The target is a bacteriocin immunity protein from Pediococcus. Its binding site is a largely helical surface bordered by hydrophobic loop residues.

Target sequence: MKKADLINAIDETYKDEEVKKNPDIREFLLKFAQQLSEGRDVGLISVKLSNAITDYSLKNDFIIPKALSDLYAIAAKNAEKYRGIMSTNIWL

Starting nanobody: EVQLVESGGGVVQPGGSLRLSCAASGFTSIILIMYWYRQAAGIERELIASIRIDGTTTYVKSVKGRFTISRDNSENTMYLQMNSLRAEDTGLYYCATLTFNPRTNILAGHWGQGTLVTVSS

Modelled complex:
Amino acid sequence: MKKADLINAIDETYKDEEVKKNPDIREFLLKFAQQLSEGRDVGLISVKLSNAITDYSLKNDFIIPKALSDLYAIAAKNAEKYRGIMSTNIWL
Amino acid sequence: EVQLVESGGGVVQPGGSLRLSCAASGFTSIILIMYWYRQAAGIERELIASIRIDGTTTYVKSVKGRFTISRDNSENTMYLQMNSLRAEDTGLYYCATLTFNPRTNILAGHWGQGTLVTVSS
């Protein structure tokens, strides 16, 4: 995934009406967008972003905006490629 | 349907050990993270440990060094090894999961029923 694609996905998530009203979500989205614009590795930021989304989900009793779940799908897919590991567990 | 069944709770003396299990069944989504929570009487449920699908673990300060979380992906089972137990560890222990369905992009949480741990002399 190109850096610009991930920045665009974060930007679209940031514009979501539920996300706009949530200071905790806004804070980490802005943090990762800034790190990407400063040249941090796209794969590494994808890992960190996916972790931030799952941490948020936990802290909010698994209630999260759909836009954030959609961003998770993008970040997690790129994070798997960065790690070079695809889970082969029977979870699927 | 997803089911989470805890076991291994019981009565143990201070300084003793217990091993809790959380058996997960009925999944059609990826289990990303499994968690242990505990709840003492009159207190909000607290997260104490987690393990991600890649094996990465986290612990709260009060249990770090005494408790070990592990995950057996072939058995869909998570464990909590509790050593050096203290009276303050008494409570109801729950497992929980965060799952992801890549077909729908849904993240969803699931809770177990809980297993009671009593640390008493």
């Amino acid at each position: 995934m190109k850096k610009a694609d991930l920045i665009n996905a974060i930007d679209e998530t940031y514009k979501d009406e539920e996300v706009k009203k949530n200071p905790d979500i806004r804070e980490f989205l802005l943090k990762f967008a800034q790190q990407l614009s400063e040249g941090r590795d796209v794969g590494l930021i994808s890992v960190k972003l996916s972790n931030a989304i799952t941490d948020y989900s936990l802290k909010n009793d698994f209630i999260i905006p759909k836009a954030l779940s959609d961003l998770y799908a993008i970040a997690a897919k790129n994070a798997e490629k960065y790690r070079g590991i695809m889970s082969t567990n029977i979870w699927l | 349907e997803v089911q989470l069944v805890e076991s291994g709770g019981g009565v143990v003396q201070p300084g003793g050990s217990l091993r809790l299990s959380c058996a997960a069944s009925g999944f059609t989504s990826i289990i990303l993270i499994m968690y242990w929570y505990r709840q003492a009487a009159g207190i909000e449920r607290e997260l104490i440990a987690s393990i991600r699908i890649d094996g990465t673990t986290t612990y709260v300060k009060s249990v770090k060094g005494r408790f070990t979380i592990s995950r057996d992906n072939s058995e869909n089972t998570m464990y909590l090894q509790m050593n050096s137990l203290r009276a303050e560890d008494t409570g109801l222990y729950y497992c929980a999961t965060l799952t992801f369905n890549p077909r729908t992009n849904i993240l969803a949480g699931h809770w177990g029923q809980g297993t009671l741990v009593t640390v008493s002399s």

All structures and outcomes here are computed predictions, not measurements. Numbering runs sequentially along each chain, and residues belong to the nanobody unless marked as the target's.

## Mutant 1

Problem: Ser29 has no steady contact, Leu98 rests on target Thr54, Ser57 and Phe62, and Gly109 grazes target Phe62. Do Ser29Thr, Leu98Val and Gly109Tyr weaken binding?

Solution: Yes, predicted binding weakens. No reliable pose emerges, so contacts cannot explain why.

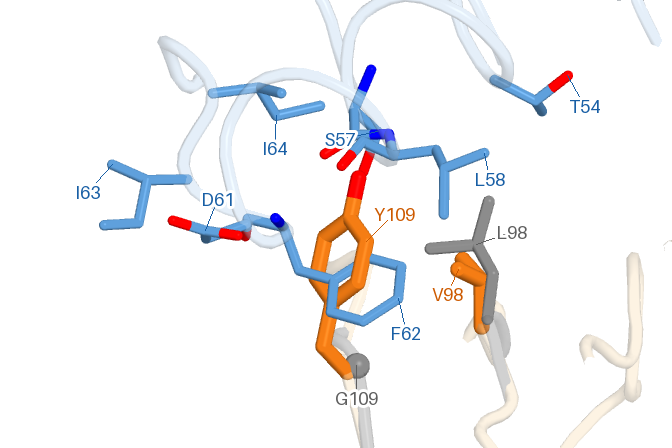
Leu98Val and Gly109Tyr overlaid on the starting pose near target Thr54 and Phe62, with old side chains gray, new ones orange and target residues blue. Only one of the repeated predictions is pictured each time, with dashes for its possible hydrogen bonds; the text goes by what most predictions agree on, which may be fewer bonds.

## Mutant 2

Problem: Ile30 lacks a steady partner, Leu32 touches target Tyr72, and Asn105 hydrogen-bonds to target Asp70 and touches target Ala73. Predict how Ile30Thr, Leu32Asp and Asn105Asp affect engagement.

Solution: Weaker engagement is expected. The pose is uncertain, but negative charges may suit neither the aromatic nor the acidic partner.

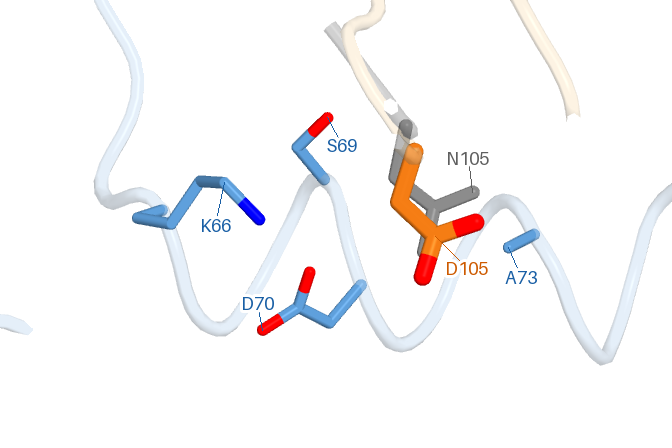
Asn105Asp near target Asp70 and Ala73.

## Mutant 3

Problem: Ser29 and Ile30 lack steady contacts, while Ile53 meets target Trp91. Describe the affinity change from Ser29Tyr, Ile30Asp and Ile53Asn.

Solution: Predicted affinity falls. Lost hydrophobic packing is a possible cause, though no dependable pose confirms it.

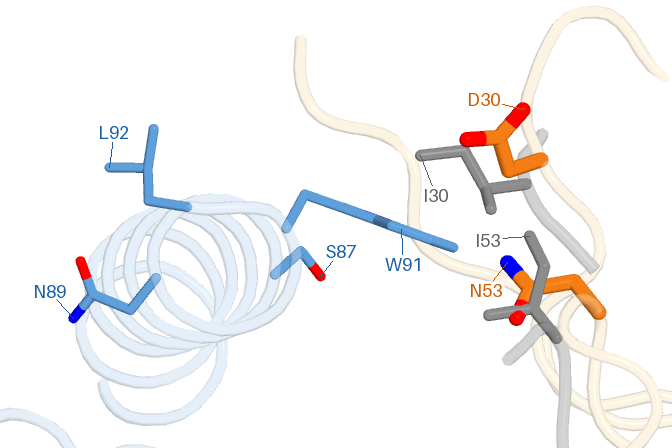
Ile53Asn and Ile30Asp near target Asn89 and Trp91.

## Mutant 4

Problem: Consider Asn105His, where asparagine contacts target Asp70 and Ala73. Does it raise, lower or preserve binding?

Solution: It roughly preserves predicted binding and is not adopted. Histidine keeps the hydrogen bond and adds packing against target Asp70, apparently filling much the same role.

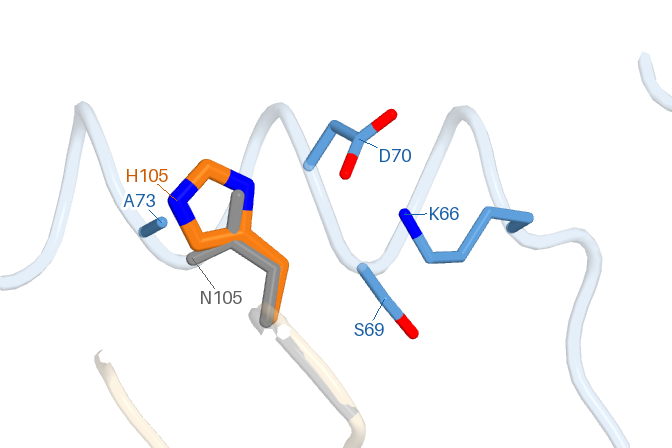
Asn105His near target Asp70 and Ala73.

## Mutant 5

Problem: Leu98 touches target Thr54, Ser57 and Phe62, and Asn105 bonds to target Asp70. Is Leu98Phe with Asn105Asp neutral?

Solution: No, it is predicted to be detrimental. The pose is unresolved, but crowding at 98 or repulsion from target Asp70 could contribute.

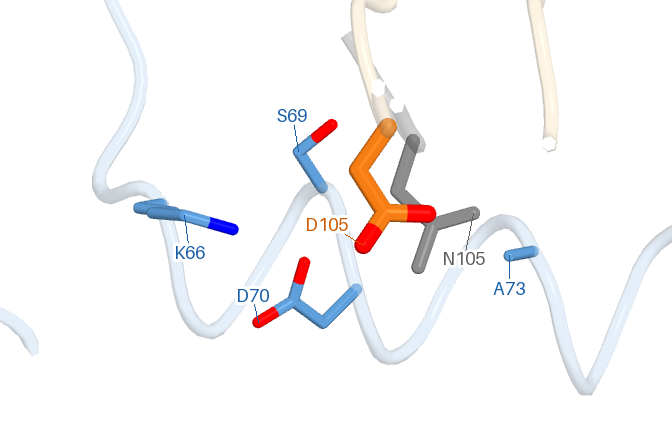
Asn105Asp beside target Ser69 and Asp70.

## Mutant 6

Problem: Thr56 makes no steady target contact. Does Thr56Gly weaken binding?

Solution: No, predicted binding looks unaffected, and the starting design remains the current lead. Gly56 also has no partner. Ile30 gains contact with target Ile90 and Trp91, and Ala96 with target Phe62, without evident benefit.

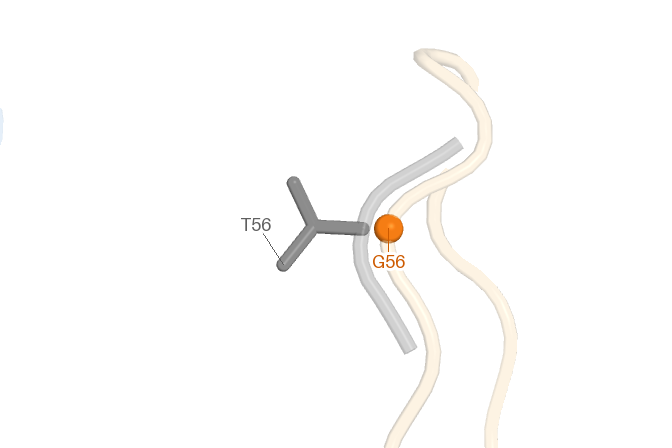
Thr56Gly, with no target residue close enough to draw.

## Mutant 7

Problem: Ile33 lies against target Thr54, and Gly109 skims target Phe62. Predict the consequence of Ile33Leu and Gly109Phe.

Solution: Modelled engagement is weaker. Without a trustworthy pose, the cause stays open.

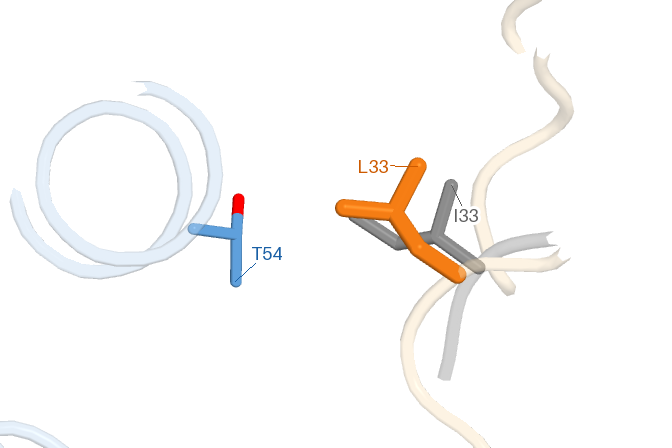
Ile33Leu beside target Thr54.

## Mutant 8

Problem: Ser29 has no steady partner, Leu32 and Phe100 share target Tyr72, and Ile33 meets target Thr54. Describe the affinity change from Ser29Thr, Leu32Tyr, Ile33Thr and Phe100Tyr.

Solution: Predicted affinity falls. The nanobody cannot be placed reliably, though making these packing residues more polar may be costly.

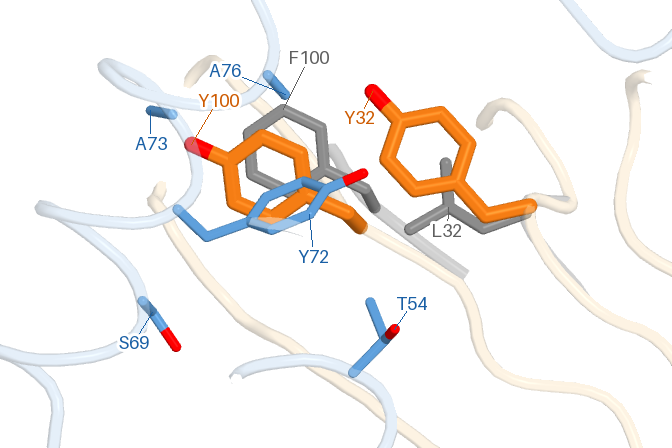
Leu32Tyr and Phe100Tyr overlaid on the earlier pose near target Tyr72 and Ala73.

## Mutant 9

Problem: Consider Ile30Val, Thr97His and Gly109Ala. Ile30 lacks steady contact, while Thr97 and Gly109 brush target Phe62. Is binding raised, lowered or preserved?

Solution: Predicted binding is lowered. The geometry is too uncertain to supply a reason.

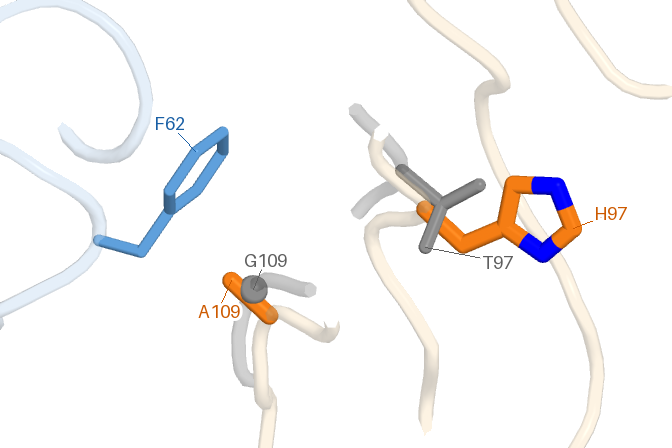
Gly109Ala and Thr97His near target Phe62.

## Mutant 10

Problem: Thr58 has no lasting target contact. Is Thr58Ser neutral?

Solution: Yes, it is computed as about neutral and is not kept. The pose shifts, but serine finds no steady partner either.

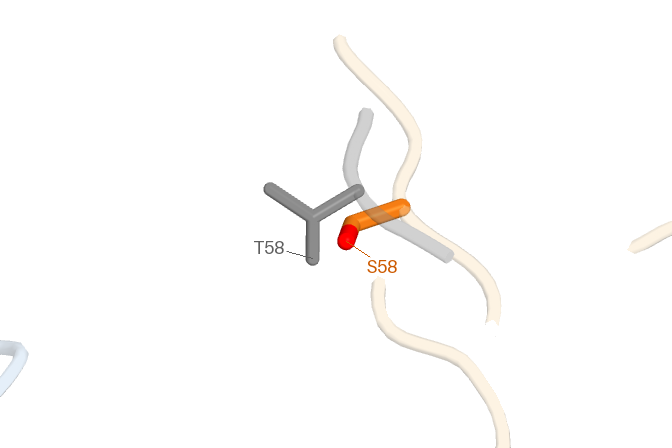
Thr58Ser, with no target residue within drawing range.

## Mutant 11

Problem: Asn105 contacts target Asp70 and Ala73, and Gly109 grazes target Phe62. Do Asn105His and Gly109Ile weaken binding?

Solution: No, modelled binding looks unaffected, so the current lead stands. His105 adds a backbone hydrogen bond with target Ser69, and Ile109 settles against target Phe62. These gains may be offset as Tyr37 loses target Leu58 and Trp111 loses target Phe62.

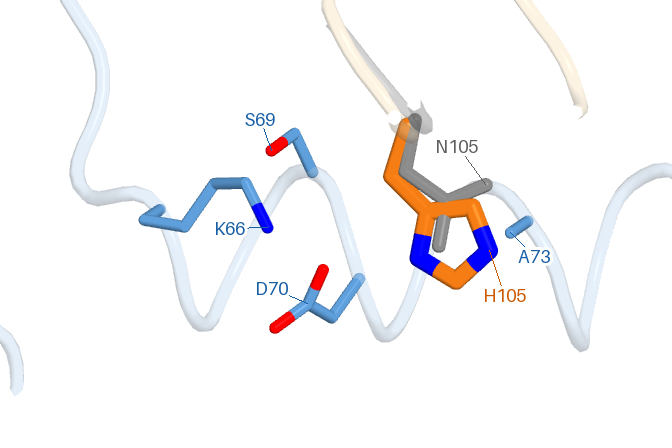
Asn105His near target Ser69, Asp70 and Ala73.

## Mutant 12

Problem: Thr56 lacks a partner, Thr104 brushes target Lys66, Asn105 bonds to target Asp70, and Leu107 touches target Ile64 and Tyr72. Predict the consequence of Thr56Gly, Thr104Tyr, Asn105His and Leu107Met.

Solution: Stronger engagement is predicted, and this becomes the current lead. Flexible Met107 keeps leucine's partners and also reaches target Ile53, while the other positions change their contacts little. Thr56Gly and Asn105His are each neutral alone, so methionine is a plausible contributor, though no mutant isolates it.

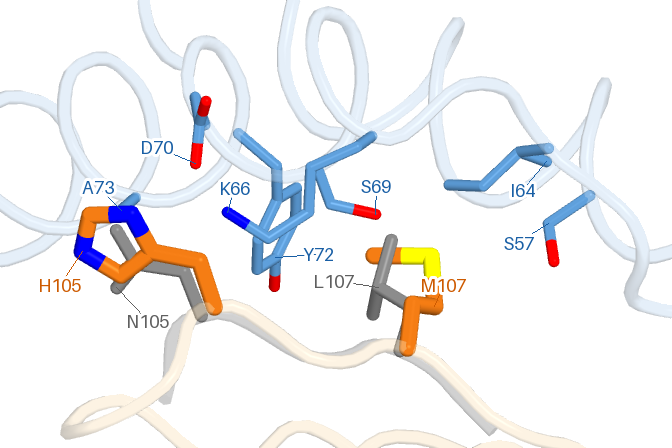
Leu107Met and Asn105His near target Ile64, Asp70 and Tyr72.

## Mutant 13

Problem: Ile53 now touches target Ile90, and Leu98 touches target Thr54 and Phe62. Describe the affinity change from Ile53Phe and Leu98Tyr.

Solution: Predicted affinity falls. Tyr98 adds a hydrogen bond to target Tyr72, but the pose shifts and Phe53 has no steady contact. Leu32 loses target Tyr72, Tyr35 loses target Phe62, and Arg52 approaches the like-charged target Arg83. The larger rings may displace the interface.

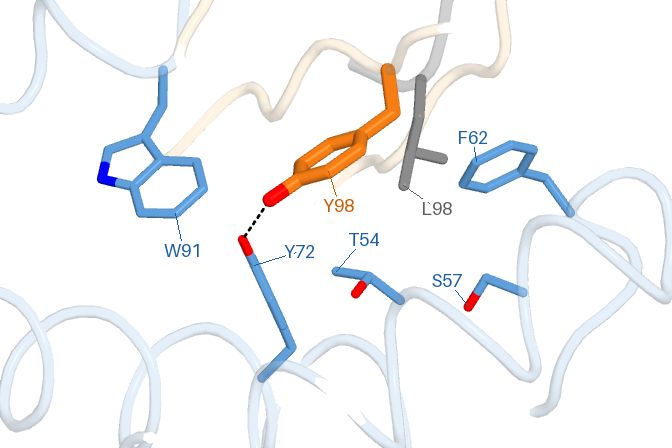
Leu98Tyr among target Thr54, Phe62 and Tyr72.

## Mutant 14

Problem: Consider Phe27Trp and His110Leu, at positions without steady target contacts. Do they raise, lower or preserve binding?

Solution: They lower predicted binding. Neither new residue engages the target, so contacts leave this unexplained.

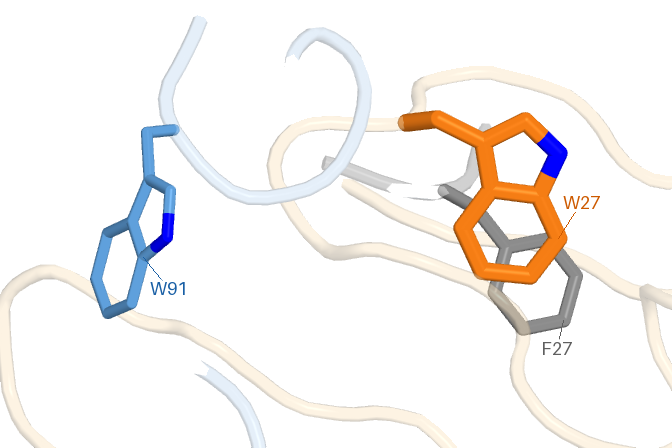
Phe27Trp with target Trp91.

## Mutant 15

Problem: Leu32 touches target Tyr72, Asp54 only grazes target Arg83, and Thr58 has no partner. Are Leu32Ile, Asp54Phe and Thr58Ser together neutral?

Solution: No, they are predicted to be beneficial, and all enter the current lead. Ile32 keeps its partner, Phe54 meets target Ile85, and Ser58 stays free. Phe100 and His105 gain target Ser69, while Met107 loses target Ile53. Trading a marginal charged contact for aromatic packing may help, but that replacement is not tested alone.

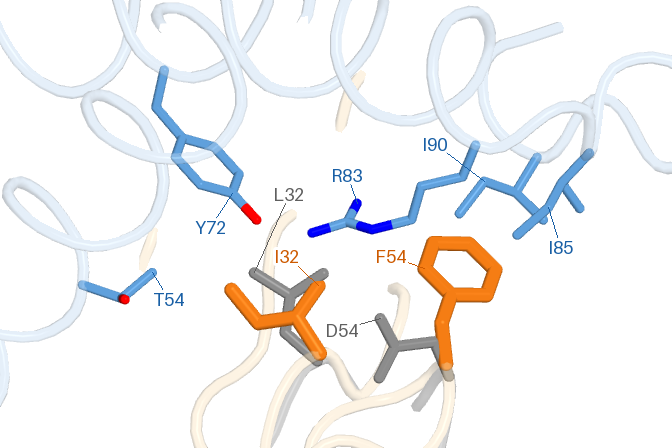
Asp54Phe and Leu32Ile near target Tyr72, Arg83 and Ile85.

## Mutant 16

Problem: Leu98 rests against target Thr54 and Phe62. Does Leu98Gln weaken binding?

Solution: No, it strengthens predicted binding and is carried forward. Glutamine keeps both contacts and hydrogen-bonds to target Ser57 and the backbone of target Thr54, although Trp111 loses target Phe62. Its amide probably satisfies polar groups that leucine can only cover.

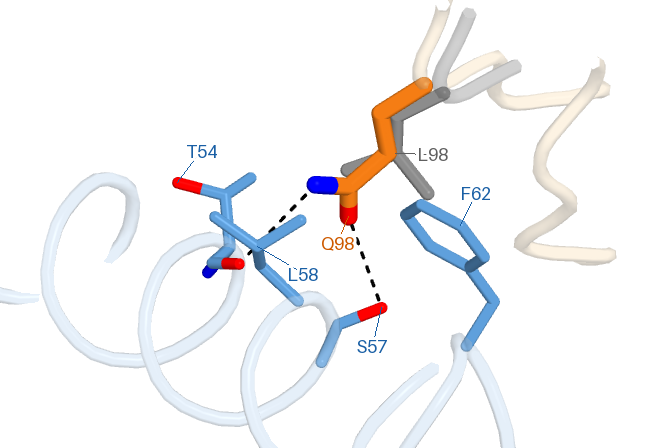
Leu98Gln among target Thr54, Ser57 and Phe62.

## Mutant 17

Problem: Ile33 touches target Thr54, and Ala108 skims target Phe62. Predict the consequence of Ile33Val and Ala108Ser.

Solution: Stronger engagement is expected, and both join the current lead. Their own contacts are unchanged, but Ile32 gains target Thr54, and Phe54 gains target Ala76 and Ala79. The smaller valine may allow a closer fit, though serine's share cannot be separated.

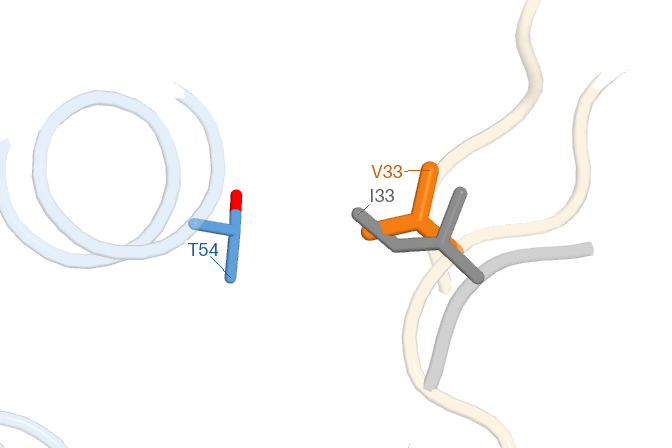
Ile33Val beside target Thr54.

## Mutant 18

Problem: Ile30 touches target Trp91, and Tyr35 touches target Leu58. Phe54 contacts target Ala76, Ala79, Glu80, Arg83 and Trp91, while His105 contacts target Ser69, Asp70 and Ala73. Describe the affinity change from Ile30Trp, Tyr35Trp, Phe54Trp and His105Asn.

Solution: Predicted affinity falls sharply. Trp35 adds target Phe62, but Trp30 has no steady partner, Trp54 retains only target Glu80 and Arg83, and Asn105 only target Asp70. Gln98 also loses target Thr54, and Phe100 loses target Trp91. The bulky tryptophans together may prevent a close fit.

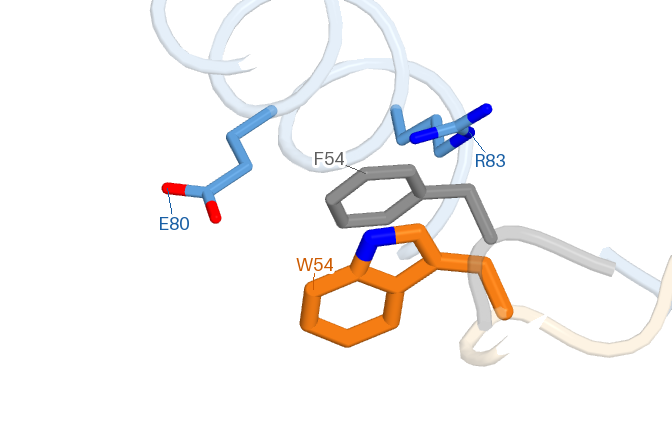
Phe54Trp near target Glu80 and Arg83, with the old binder overlaid on the new pose.

## What the target wants

The best design is mutant 17, which carries Leu32Ile, Ile33Val, Asp54Phe, Thr56Gly, Thr58Ser, Leu98Gln, Thr104Tyr, Asn105His, Leu107Met and Ala108Ser. Its predicted binding is far better than the starting design's, with moderate confidence in the modelled interface.

Final sequence: EVQLVESGGGVVQPGGSLRLSCAASGFTSIIIVMYWYRQAAGIERELIASIRIFGGTSYVKSVKGRFTISRDNSENTMYLQMNSLRAEDTGLYYCATQTFNPRYHIMSGHWGQGTLVTVSS

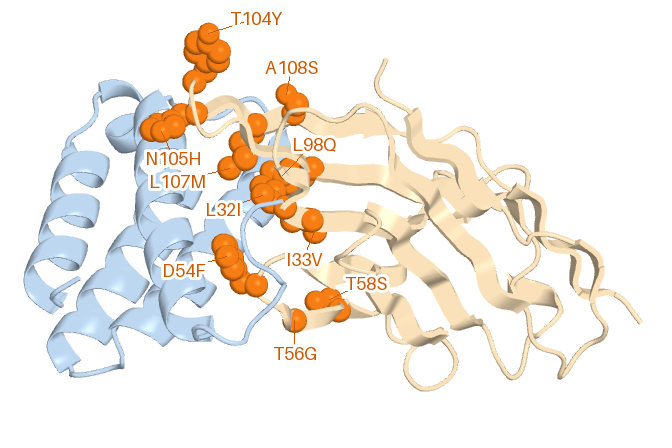
The final complex, with the target pale blue, the binder pale orange and side chains that differ from the start as orange spheres.

The predictions favor moderately sized hydrophobic side chains across much of the interface: Ile32 and Val33 against target Thr54, Met107 against target Ile64 and Tyr72, and Ile30 against target Trp91. Aromatic rings cover further surface, with Phe54 over target Ala76 and Ala79, Phe100 over target Tyr72 and Ala73, and Tyr35 on target Leu58.

At polar patches they favor matching partners: Gln98 for target Ser57 and the backbone of target Thr54, a hydrogen-bond donor such as His105 for target Asp70, and positively charged Arg52 for a salt bridge with target Asp55. Only Leu98Gln shows a predicted gain on its own.

The predictions disfavor combinations containing aspartate at 32 or 105, aromatic rings at 98 or 109, or several new tryptophans at the interface, although none of these replacements is tested alone.